Substitutions in an antibody Fv against peptidyl-tRNA hydrolase

Target, peptidyl-tRNA hydrolase: MKQVICMRHDLKMRRGKQIAQGAHASMAFLSDRLREKGAISLDDFSEVERTWLSAAFAKVCCRIDSEDELMEIHDKAVAAGLEVHLITDSGRTEFHGQPTRTCLAIGPDLAEKIDEITGHLQLL

Starting Fv, with heavy (HC) and light (LC) chains each numbered sequentially: VH: QVQLVQSGAEVKKPGASVKVSCKASGYYFDYLFINWVRQAPGQGLEWMGEISFESGSTYYDEKFQGRVTMTRDTSISTAYMELSRLRSDDTAVYYCARAWSTTRGGAGYWGQGTTVTVSS VL: DIQMTQSPSFLSASVGDRVTITCRASQSVGIFLAWYQQKPEKAPKRLIYKGYILSSGVPSRFSGSGSGTEFTLTISSLQPEDFATYYCQQYFSFSPTFGQGTKLEIK

Here is the predicted structure of the unmutated complex.
């Protein structure tokens, strides 16, 4: 089991910003379900998600070098039936106030299933 | 539970301005986008723009650029939409709507609407 | 701007019918599409987001499908409370747009 974070390296975000964006992406499947339902329990998760939550919490960060590449990975993950959450930064602290797609998270899910989508990407 | 409560109905003359308020309440995560959407009588929904509640950053639809101003006051959890140089075809119900921050899952929570009537 | 076109504009159906409403985008919006239900003199209510995810509290007879440029909203067995106007909205671009609406009436 793993979750993969794909981070736009071409945006040249400072380290703290990259960490914050990755944290947004990693938490999104939890926070979205909580905000939508008002409460969550382990019964709200698939078996693979529960296994990931109950174990080492494995995460992998990969490099993406354009918005087009990010959206291609997003679309492939959606087509494969994977959990995917795209992060848009408002541009408040960087990007001159322009909304910017910065990263995404895939999973948590089976590592081999995610690797079909992201296995060719360079580690960040 | 998120609730959006808007200010009351307004009647205006052509050339005037209107400012509609939208007060947010309830439990939520810290970052919100407030969208403004209008609906003329018997017509569909028309997106006007959005404001980030945290930063105050705005993004307006081209149709309203130059006539609309969106602001917020974080101390009272209230967003505002002001539309200037009103015309009779600005007669509509004006809604505020809230999307969760970075995922933008569409507008999940809507205010009750504010009727603005522009007549001479 | 990404233009959204719904079909049909009007639909007449009976309780118990299966109903399908289609939304077409002028360019790809990926999965970033929502469906709304609006009853007279009420605010819209979001039914579906991300093309297929049901909003909390929405009955399971509602479902969404599609991606890219073509999306459908399906009501599997129409109920009396489902007679309303339905809108799609793309939120892929930073200037979201709505379809023109589909009015669903009692036959």
């Amino acid at each position: 089991m793993k979750q993969v974070i794909c981070m736009r390296h071409d945006l040249k975000m400072r380290r703290g910003k990259q960490i914050a964006q990755g944290a947004h992406a990693s938490m999104a499947f939890l926070s979205d379900r909580l905000r939508e339902k008002g409460a969550i329990s382990l019964d709200d998760f698939s078996e693979v998600e529960r296994t990931w939550l109950s174990a080492a919490f494995a995460k992998v960060c990969c490099r993406i070098d354009s918005e087009d590449e990010l959206m291609e990975i997003h679309d492939k993950a959606v087509a494969a039936g994977l959990e995917v959450h795209l992060i848009t930064d408002s541009g408040r602290t960087e990007f001159h106030g322009q909304p910017t797609r910065t990263c995404l998270a895939i999973g948590p899910d089976l590592a081999e299933k995610i690797d079909e989508i992201t296995g060719h990407l360079q580690l960040l | 539970q998120v609730q959006l409560v808007q200010s009351g109905a307004e009647v205006k003359k052509p050339g005037a301005s209107v400012k509609v308020s939208c007060k947010a309440s309830g439990y939520y995560f810290d970052y919100l986008f407030i969208n403004w959407v209008r609906q003329a009588p018997g017509q569909g929904l028309e997106w006007m723009g959005e404001i980030s509640f945290e930063s105050g950053s705005t993004y307006y639809d081209e149709k309203f650029q130059g006539r609309v101003t969106m602001t917020r006051d974080t101390s009272i959890s209230t967003a505002y939409m002001e539309l200037s140089r009103l015309r009779s075809d600005d007669t509509a119900v004006y809604y505020c709507a809230r999307a969760w921050s970075t995922t933008r899952g569409g507008a999940g929570y809507w205010g009750q609407g504010t009727t603005v009537t522009v007549s001479s | 701007d990404i233009q959204m076109t719904q079909s049909p504009s009007f639909l007449s159906a009976s309780v118990g019918d299966r109903v399908t409403i289609t939304c077409r985008a002028s360019q790809s919006v990926g999965i970033f599409l929502a469906w709304y239900q609006q009853k007279p003199e009420k605010a819209p209510k979001r039914l579906i987001y991300k093309g297929y995810i049901l909003s909390s509290g929405v009955p399971s007879r509602f479902s969404g499908s599609g991606s890219g440029t073509e999306f459908t909203l399906t009501i599997s067995s129409l109920q009396p409370e489902d007679f309303a106007t339905y809108y799609c909205q793309q939120y892929f671009s930073f200037s979201p747009t709505f379809g023109q609406g589909t009015k669903l009436e009692i036959k």

All structures and outcomes were computed by comparing predicted complexes, and none was measured.

Variant 1. LC Ser55Phe with LC Phe94Met came out far behind the starting design, the first reference, in the prediction. LC Phe94 in CDR-L3 had rested against target Thr88, Pro99 and Arg101, while LC Ser55 in CDR-L2 only grazed target Glu36. The variant could not be placed reliably on the target, so its contacts could not show whether the lost ring or the added bulk mattered more.

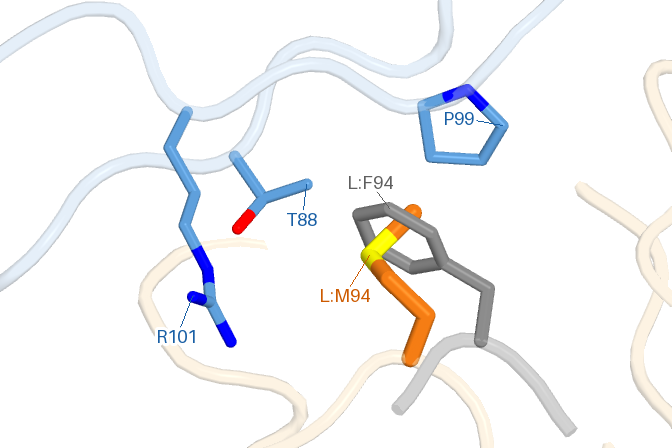
LC Phe94Met, with the old side chain in gray, the new one in orange, and target Thr88, Pro99 and Arg101 in blue. Only one of the repeated predictions is pictured each time, with dashes for its possible hydrogen bonds; a bond that most other predictions lack is treated as absent in the text.

Variant 2. LC Phe92Met in CDR-L3 left predicted binding essentially unchanged and was not kept. Like phenylalanine, methionine lay against target Arg101 and preserved the backbone hydrogen bond to it, suggesting that a flexible hydrophobic chain could stand in for the ring. A salt bridge also appeared between HC Arg104 and target Asp32, with no net benefit.

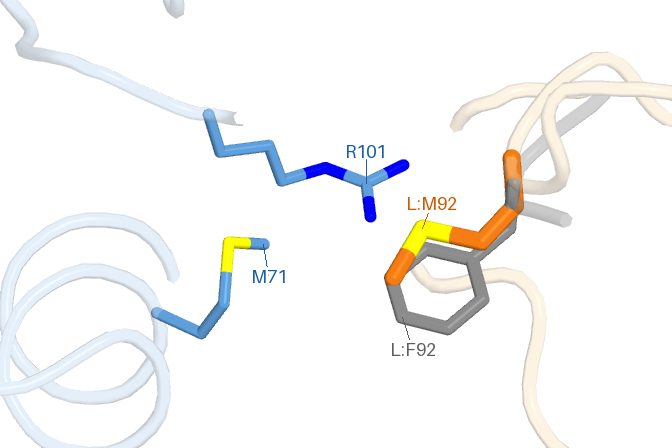
LC Phe92Met beside target Met71 and Arg101.

Variant 3. HC Leu32Phe with LC Ile31Tyr was computed to be favorable, and both entered the reference. In CDR-L1, isoleucine had touched target His74 and Val78, whereas tyrosine covered Asp75 and Val78. A ring with a polar tip plausibly suited this partly hydrophobic, partly charged helix. HC residue 32 in CDR-H1 made no consistent contact in either form, although an indirect contribution remained possible. Elsewhere, HC Tyr31 reached target Arg35, HC Ser55 exchanged packing for a backbone hydrogen bond with target Arg92, and LC Ser56 lost its backbone hydrogen bond to target Glu36.

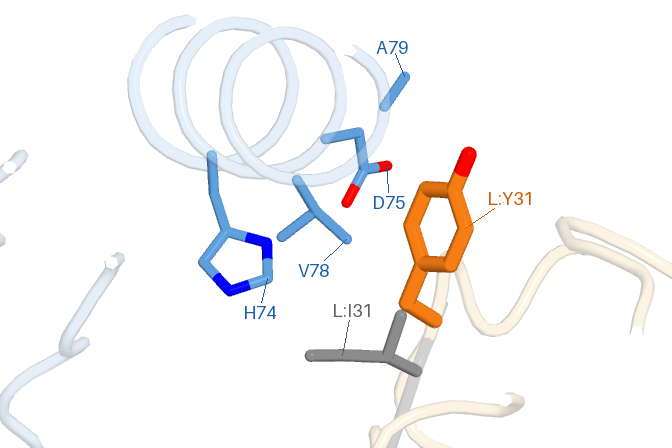
LC Ile31Tyr beside target His74, Asp75, Val78 and Ala79.

Variant 4. LC Phe92Gln sharply reduced predicted binding and was discarded. The reference phenylalanine lay against target Met71 and Arg101, with a backbone hydrogen bond to the latter, but glutamine gave no dependable binding arrangement. Since the similarly sized methionine had been tolerated, the likely problem was a polar amide where hydrophobic packing was needed.

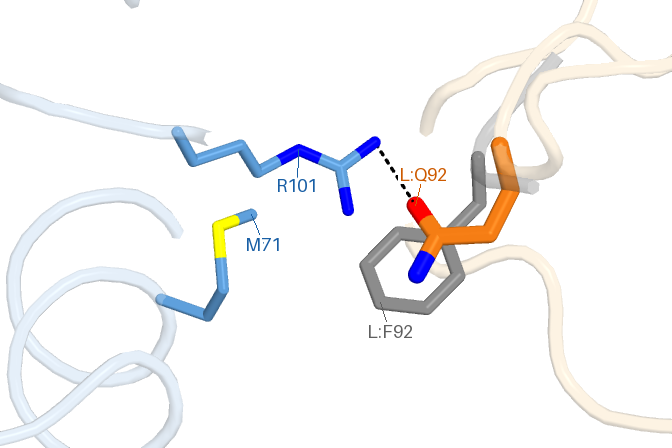
LC Phe92Gln beside target Met71 and Arg101.

Variant 5. With LC Gly30Ser, predicted binding improved, and this variant became the reference. Glycine in CDR-L1 had scarcely reached target Asp75, while serine formed a hydrogen bond to it. A small hydroxyl donor suits a carboxylate, and this bond probably explained the gain, which came despite LC Phe32 losing contact with target Met71.

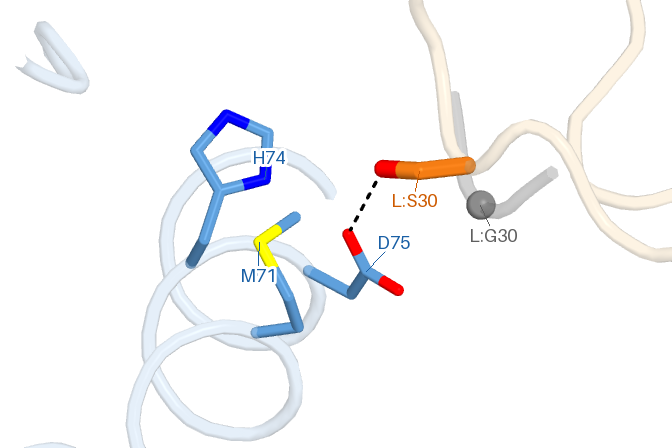
LC Gly30Ser beside target Met71, His74 and Asp75.

Variant 6. HC Tyr28Arg with LC Tyr31Arg was computed to be strongly unfavorable, so the reference stood. HC residue 28 in CDR-H1 lost its contact with target Gly38. LC Arg31 retained target Val78 but not Asp75, forming no salt bridge despite the opposite charges. HC Phe29 also left target Leu34 and Arg35, and LC Lys50 lost its hydrogen bond to the backbone of target Val84. The disruption spanned both chains and could not be assigned to one arginine.

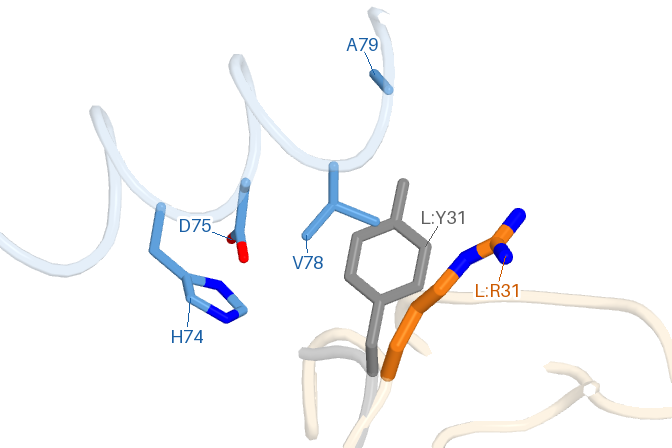
LC Tyr31Arg beside target His74, Asp75, Val78 and Ala79.

Variant 7. HC Phe29His with LC Ser30Pro fell far behind in the prediction and was dropped. HC Phe29 in CDR-H1 had leaned on target Leu34 and Arg35, and LC Ser30 had hydrogen-bonded to target Asp75. Histidine is more polar than phenylalanine, and proline lacks a hydroxyl and constrains the backbone. Either could have hurt, but the modelled complex was too uncertain to interpret.

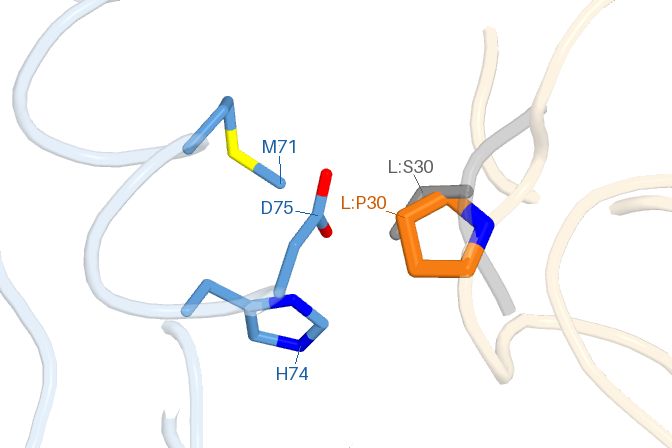
LC Ser30Pro beside target Met71, His74 and Asp75.

Variant 8. HC Tyr28Thr with HC Gly106Ala came out about level in the prediction, and neither was retained. Threonine gave up the tyrosine's contact with target Gly38, while HC residue 106 in CDR-H3 had no stable partner before or after. HC Thr102 gained packing against target Asp32. The ring at HC residue 28 therefore seemed dispensable, unless the other changes compensated for it.

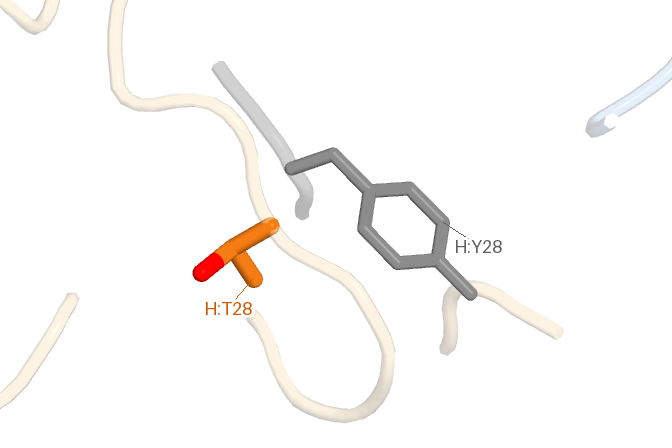
HC Tyr28Thr, with the old binder laid onto the new pose and no target residue near enough to draw.

Variant 9. HC Thr102Arg with LC Tyr49Arg was computed to be roughly neutral, leaving the reference in place. In CDR-H3, threonine's hydrogen bond to target Asp32 gave way to arginine packing against target Pro99. Framework LC residue 49 went from no lasting contact to brushing target Glu36. HC Arg104 formed a salt bridge with target Asp32 but also approached the positive target Arg35, so gains and costs may have cancelled.

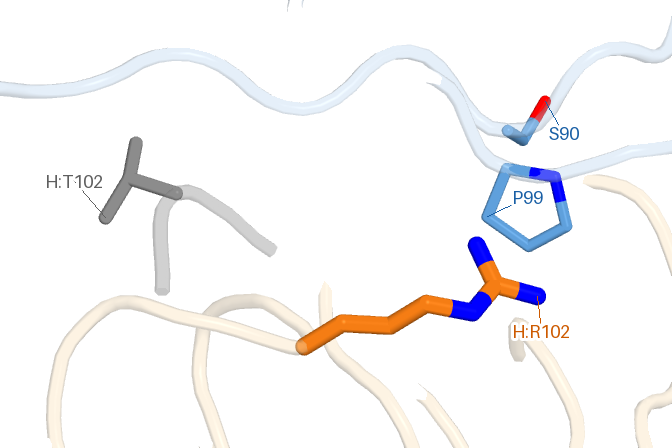
HC Thr102Arg beside target Ser90 and Pro99, with the old binder laid onto the new pose.

Variant 10. Predicted binding was reduced by HC Tyr59Val with LC Tyr31Met, and the pair was set aside. Valine in CDR-H2 still met target Pro99, as tyrosine had, while LC Met31 held target Val78 but lost Asp75. Poorer coverage of the helix was a plausible cause, though the smaller valine may also have packed less well.

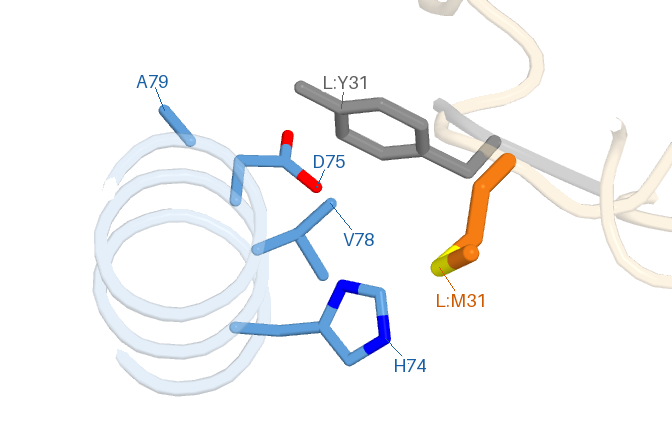
LC Tyr31Met beside target His74, Asp75, Val78 and Ala79.

Variant 11. HC Ser55Gly with HC Arg98His left predicted binding about unchanged and was not carried forward. Glycine in CDR-H2 removed the serine's packing against target Arg92, and histidine in CDR-H3 ended a marginal contact with target Arg35. HC Arg104 again paired with target Asp32 close to Arg35, and LC Lys50 lost its bond to the target Val84 backbone. None of the lost contacts appeared essential in this setting.

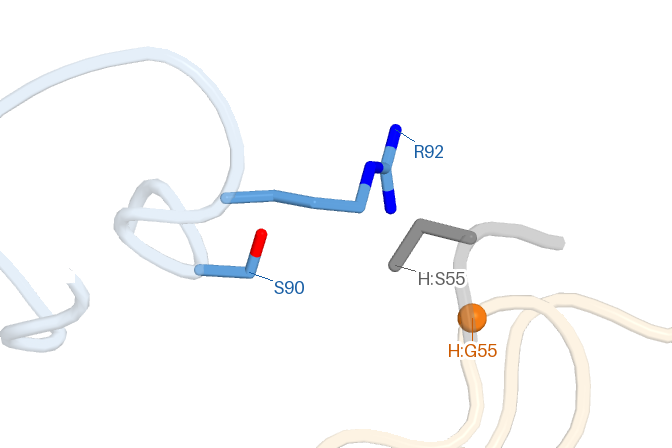
HC Ser55Gly beside target Ser90 and Arg92.

Variant 12. HC Ser101Glu with HC Gly108Asn, both in CDR-H3, came out ahead in the prediction and became the reference. Their own contacts explained little: serine had grazed target Arg35, yet glutamate found no steady partner, and asparagine added only a slight touch on target Glu36. However, LC Ser30 gained a hydrogen bond to target His74, and LC Tyr49 and LC Ser56 settled against target Glu36. One or both substitutions may have acted indirectly, by adjusting how the Fv sat.

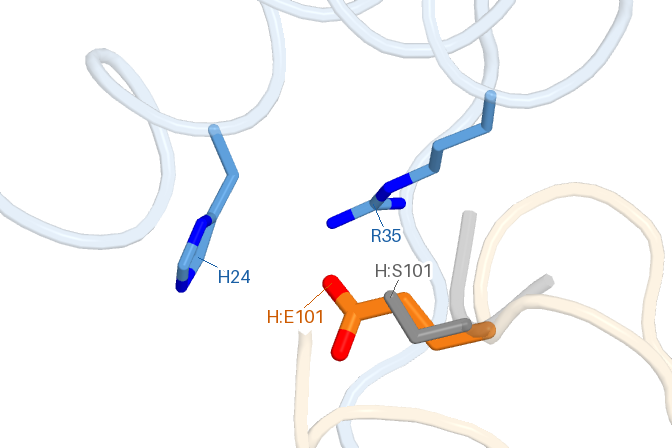
HC Ser101Glu beside target His24 and Arg35.

Variant 13. HC Glu54Asp with LC Tyr31Asp was computed to be unfavorable and was rejected. HC Glu54 in CDR-H2 had formed a salt bridge with target Arg92 in the starting design, but by now neither acid made a stable contact there. LC Asp31 kept target Val78 and lost Asp75. Replacing the ring with a negative charge near that carboxylate was the likelier cause, though it was not tested alone.

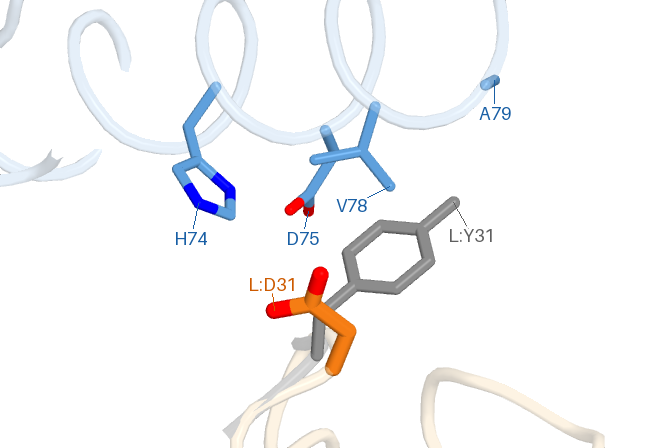
LC Tyr31Asp beside target His74, Asp75, Val78 and Ala79.

Variant 14. LC Phe94Lys reduced predicted binding, so phenylalanine stayed. The ring had spanned target Thr88, Pro99 and Arg101, whereas lysine only skimmed target Gln98, and HC Tyr59 also lost contact with target Pro99. This patch probably preferred a broad hydrophobic face to a flexible positive side chain, which target Arg101 could also repel.

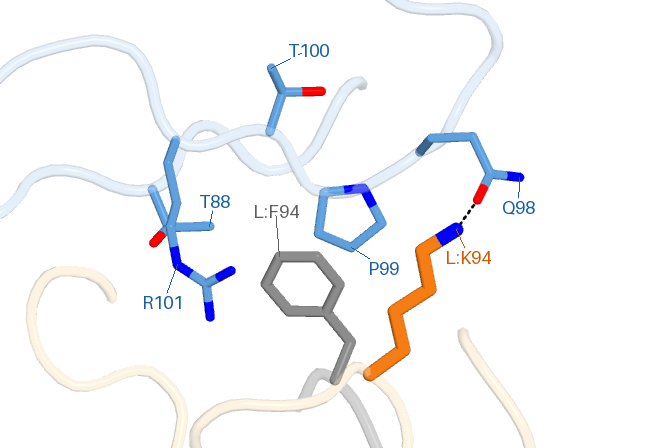
LC Phe94Lys beside target Thr88, Gln98, Pro99 and Arg101.

Variant 15. HC Tyr31Asp with HC Trp100Ile came out behind in the prediction and was not adopted. In CDR-H1, aspartate made a faint contact with target Arg35, where the reference tyrosine had no steady one. In CDR-H3, tryptophan had lain against target Arg35, and isoleucine touched both Arg35 and Glu36, while LC Tyr49 lost its packing on Glu36. An indole can stack against arginine as isoleucine cannot, which may explain the decline, but the two substitutions were not separated.

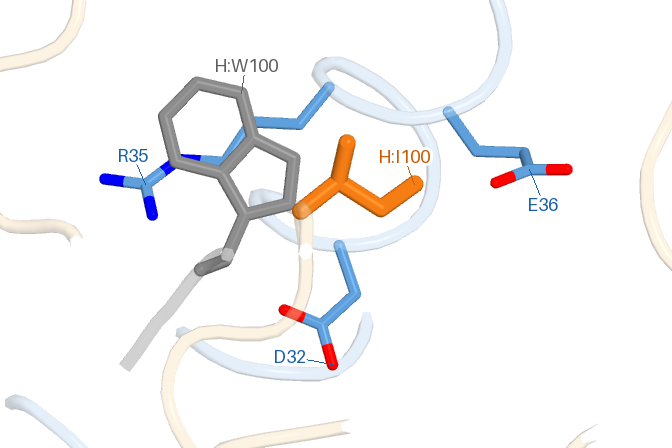
HC Trp100Ile beside target Asp32, Arg35 and Glu36.

The best design was variant 12, whose modelled interface was confident and which came out far ahead of the start in the prediction. It carried HC Leu32Phe, HC Ser101Glu, HC Gly108Asn, LC Gly30Ser and LC Ile31Tyr.

Final Fv: VH: QVQLVQSGAEVKKPGASVKVSCKASGYYFDYFFINWVRQAPGQGLEWMGEISFESGSTYYDEKFQGRVTMTRDTSISTAYMELSRLRSDDTAVYYCARAWETTRGGANYWGQGTTVTVSS VL: DIQMTQSPSFLSASVGDRVTITCRASQSVSYFLAWYQQKPEKAPKRLIYKGYILSSGVPSRFSGSGSGTEFTLTISSLQPEDFATYYCQQYFSFSPTFGQGTKLEIK

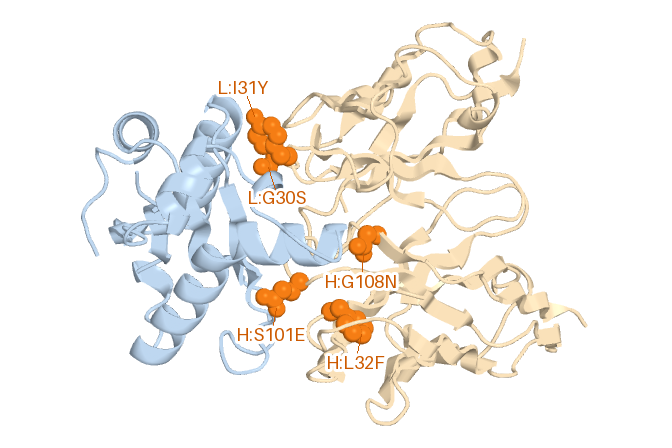
The final complex, with the target in pale blue, the binder in pale orange and side chains that differ from the start as orange spheres.

Against the target helix bearing His74, Asp75 and Val78, the predictions favored a small hydrogen-bonding residue at LC 30 and tyrosine at LC 31. The serine was the only gain isolated by a single substitution. Arginine, methionine and aspartate at LC 31 all lost the Asp75 contact and fell behind, although always alongside a second substitution. In CDR-L3, the predictions favored hydrophobic side chains: phenylalanine or methionine at LC 92 against target Arg101, and phenylalanine at LC 94 across target Thr88, Pro99 and Arg101.

Around target Arg35, evidence from paired substitutions favored keeping the aromatic HC Phe29 and HC Trp100. Target Glu36 was held in the final model by a salt bridge from LC Arg46, supported by LC Tyr49 and LC Ser56, and HC Glu101 and HC Asn108 were favored as a pair despite little direct contact. The predictions argued most directly against glutamine at LC 92 and lysine at LC 94, and more tentatively against proline at LC 30 or trading an aromatic packing residue for a charge, even one opposite to a nearby target charge.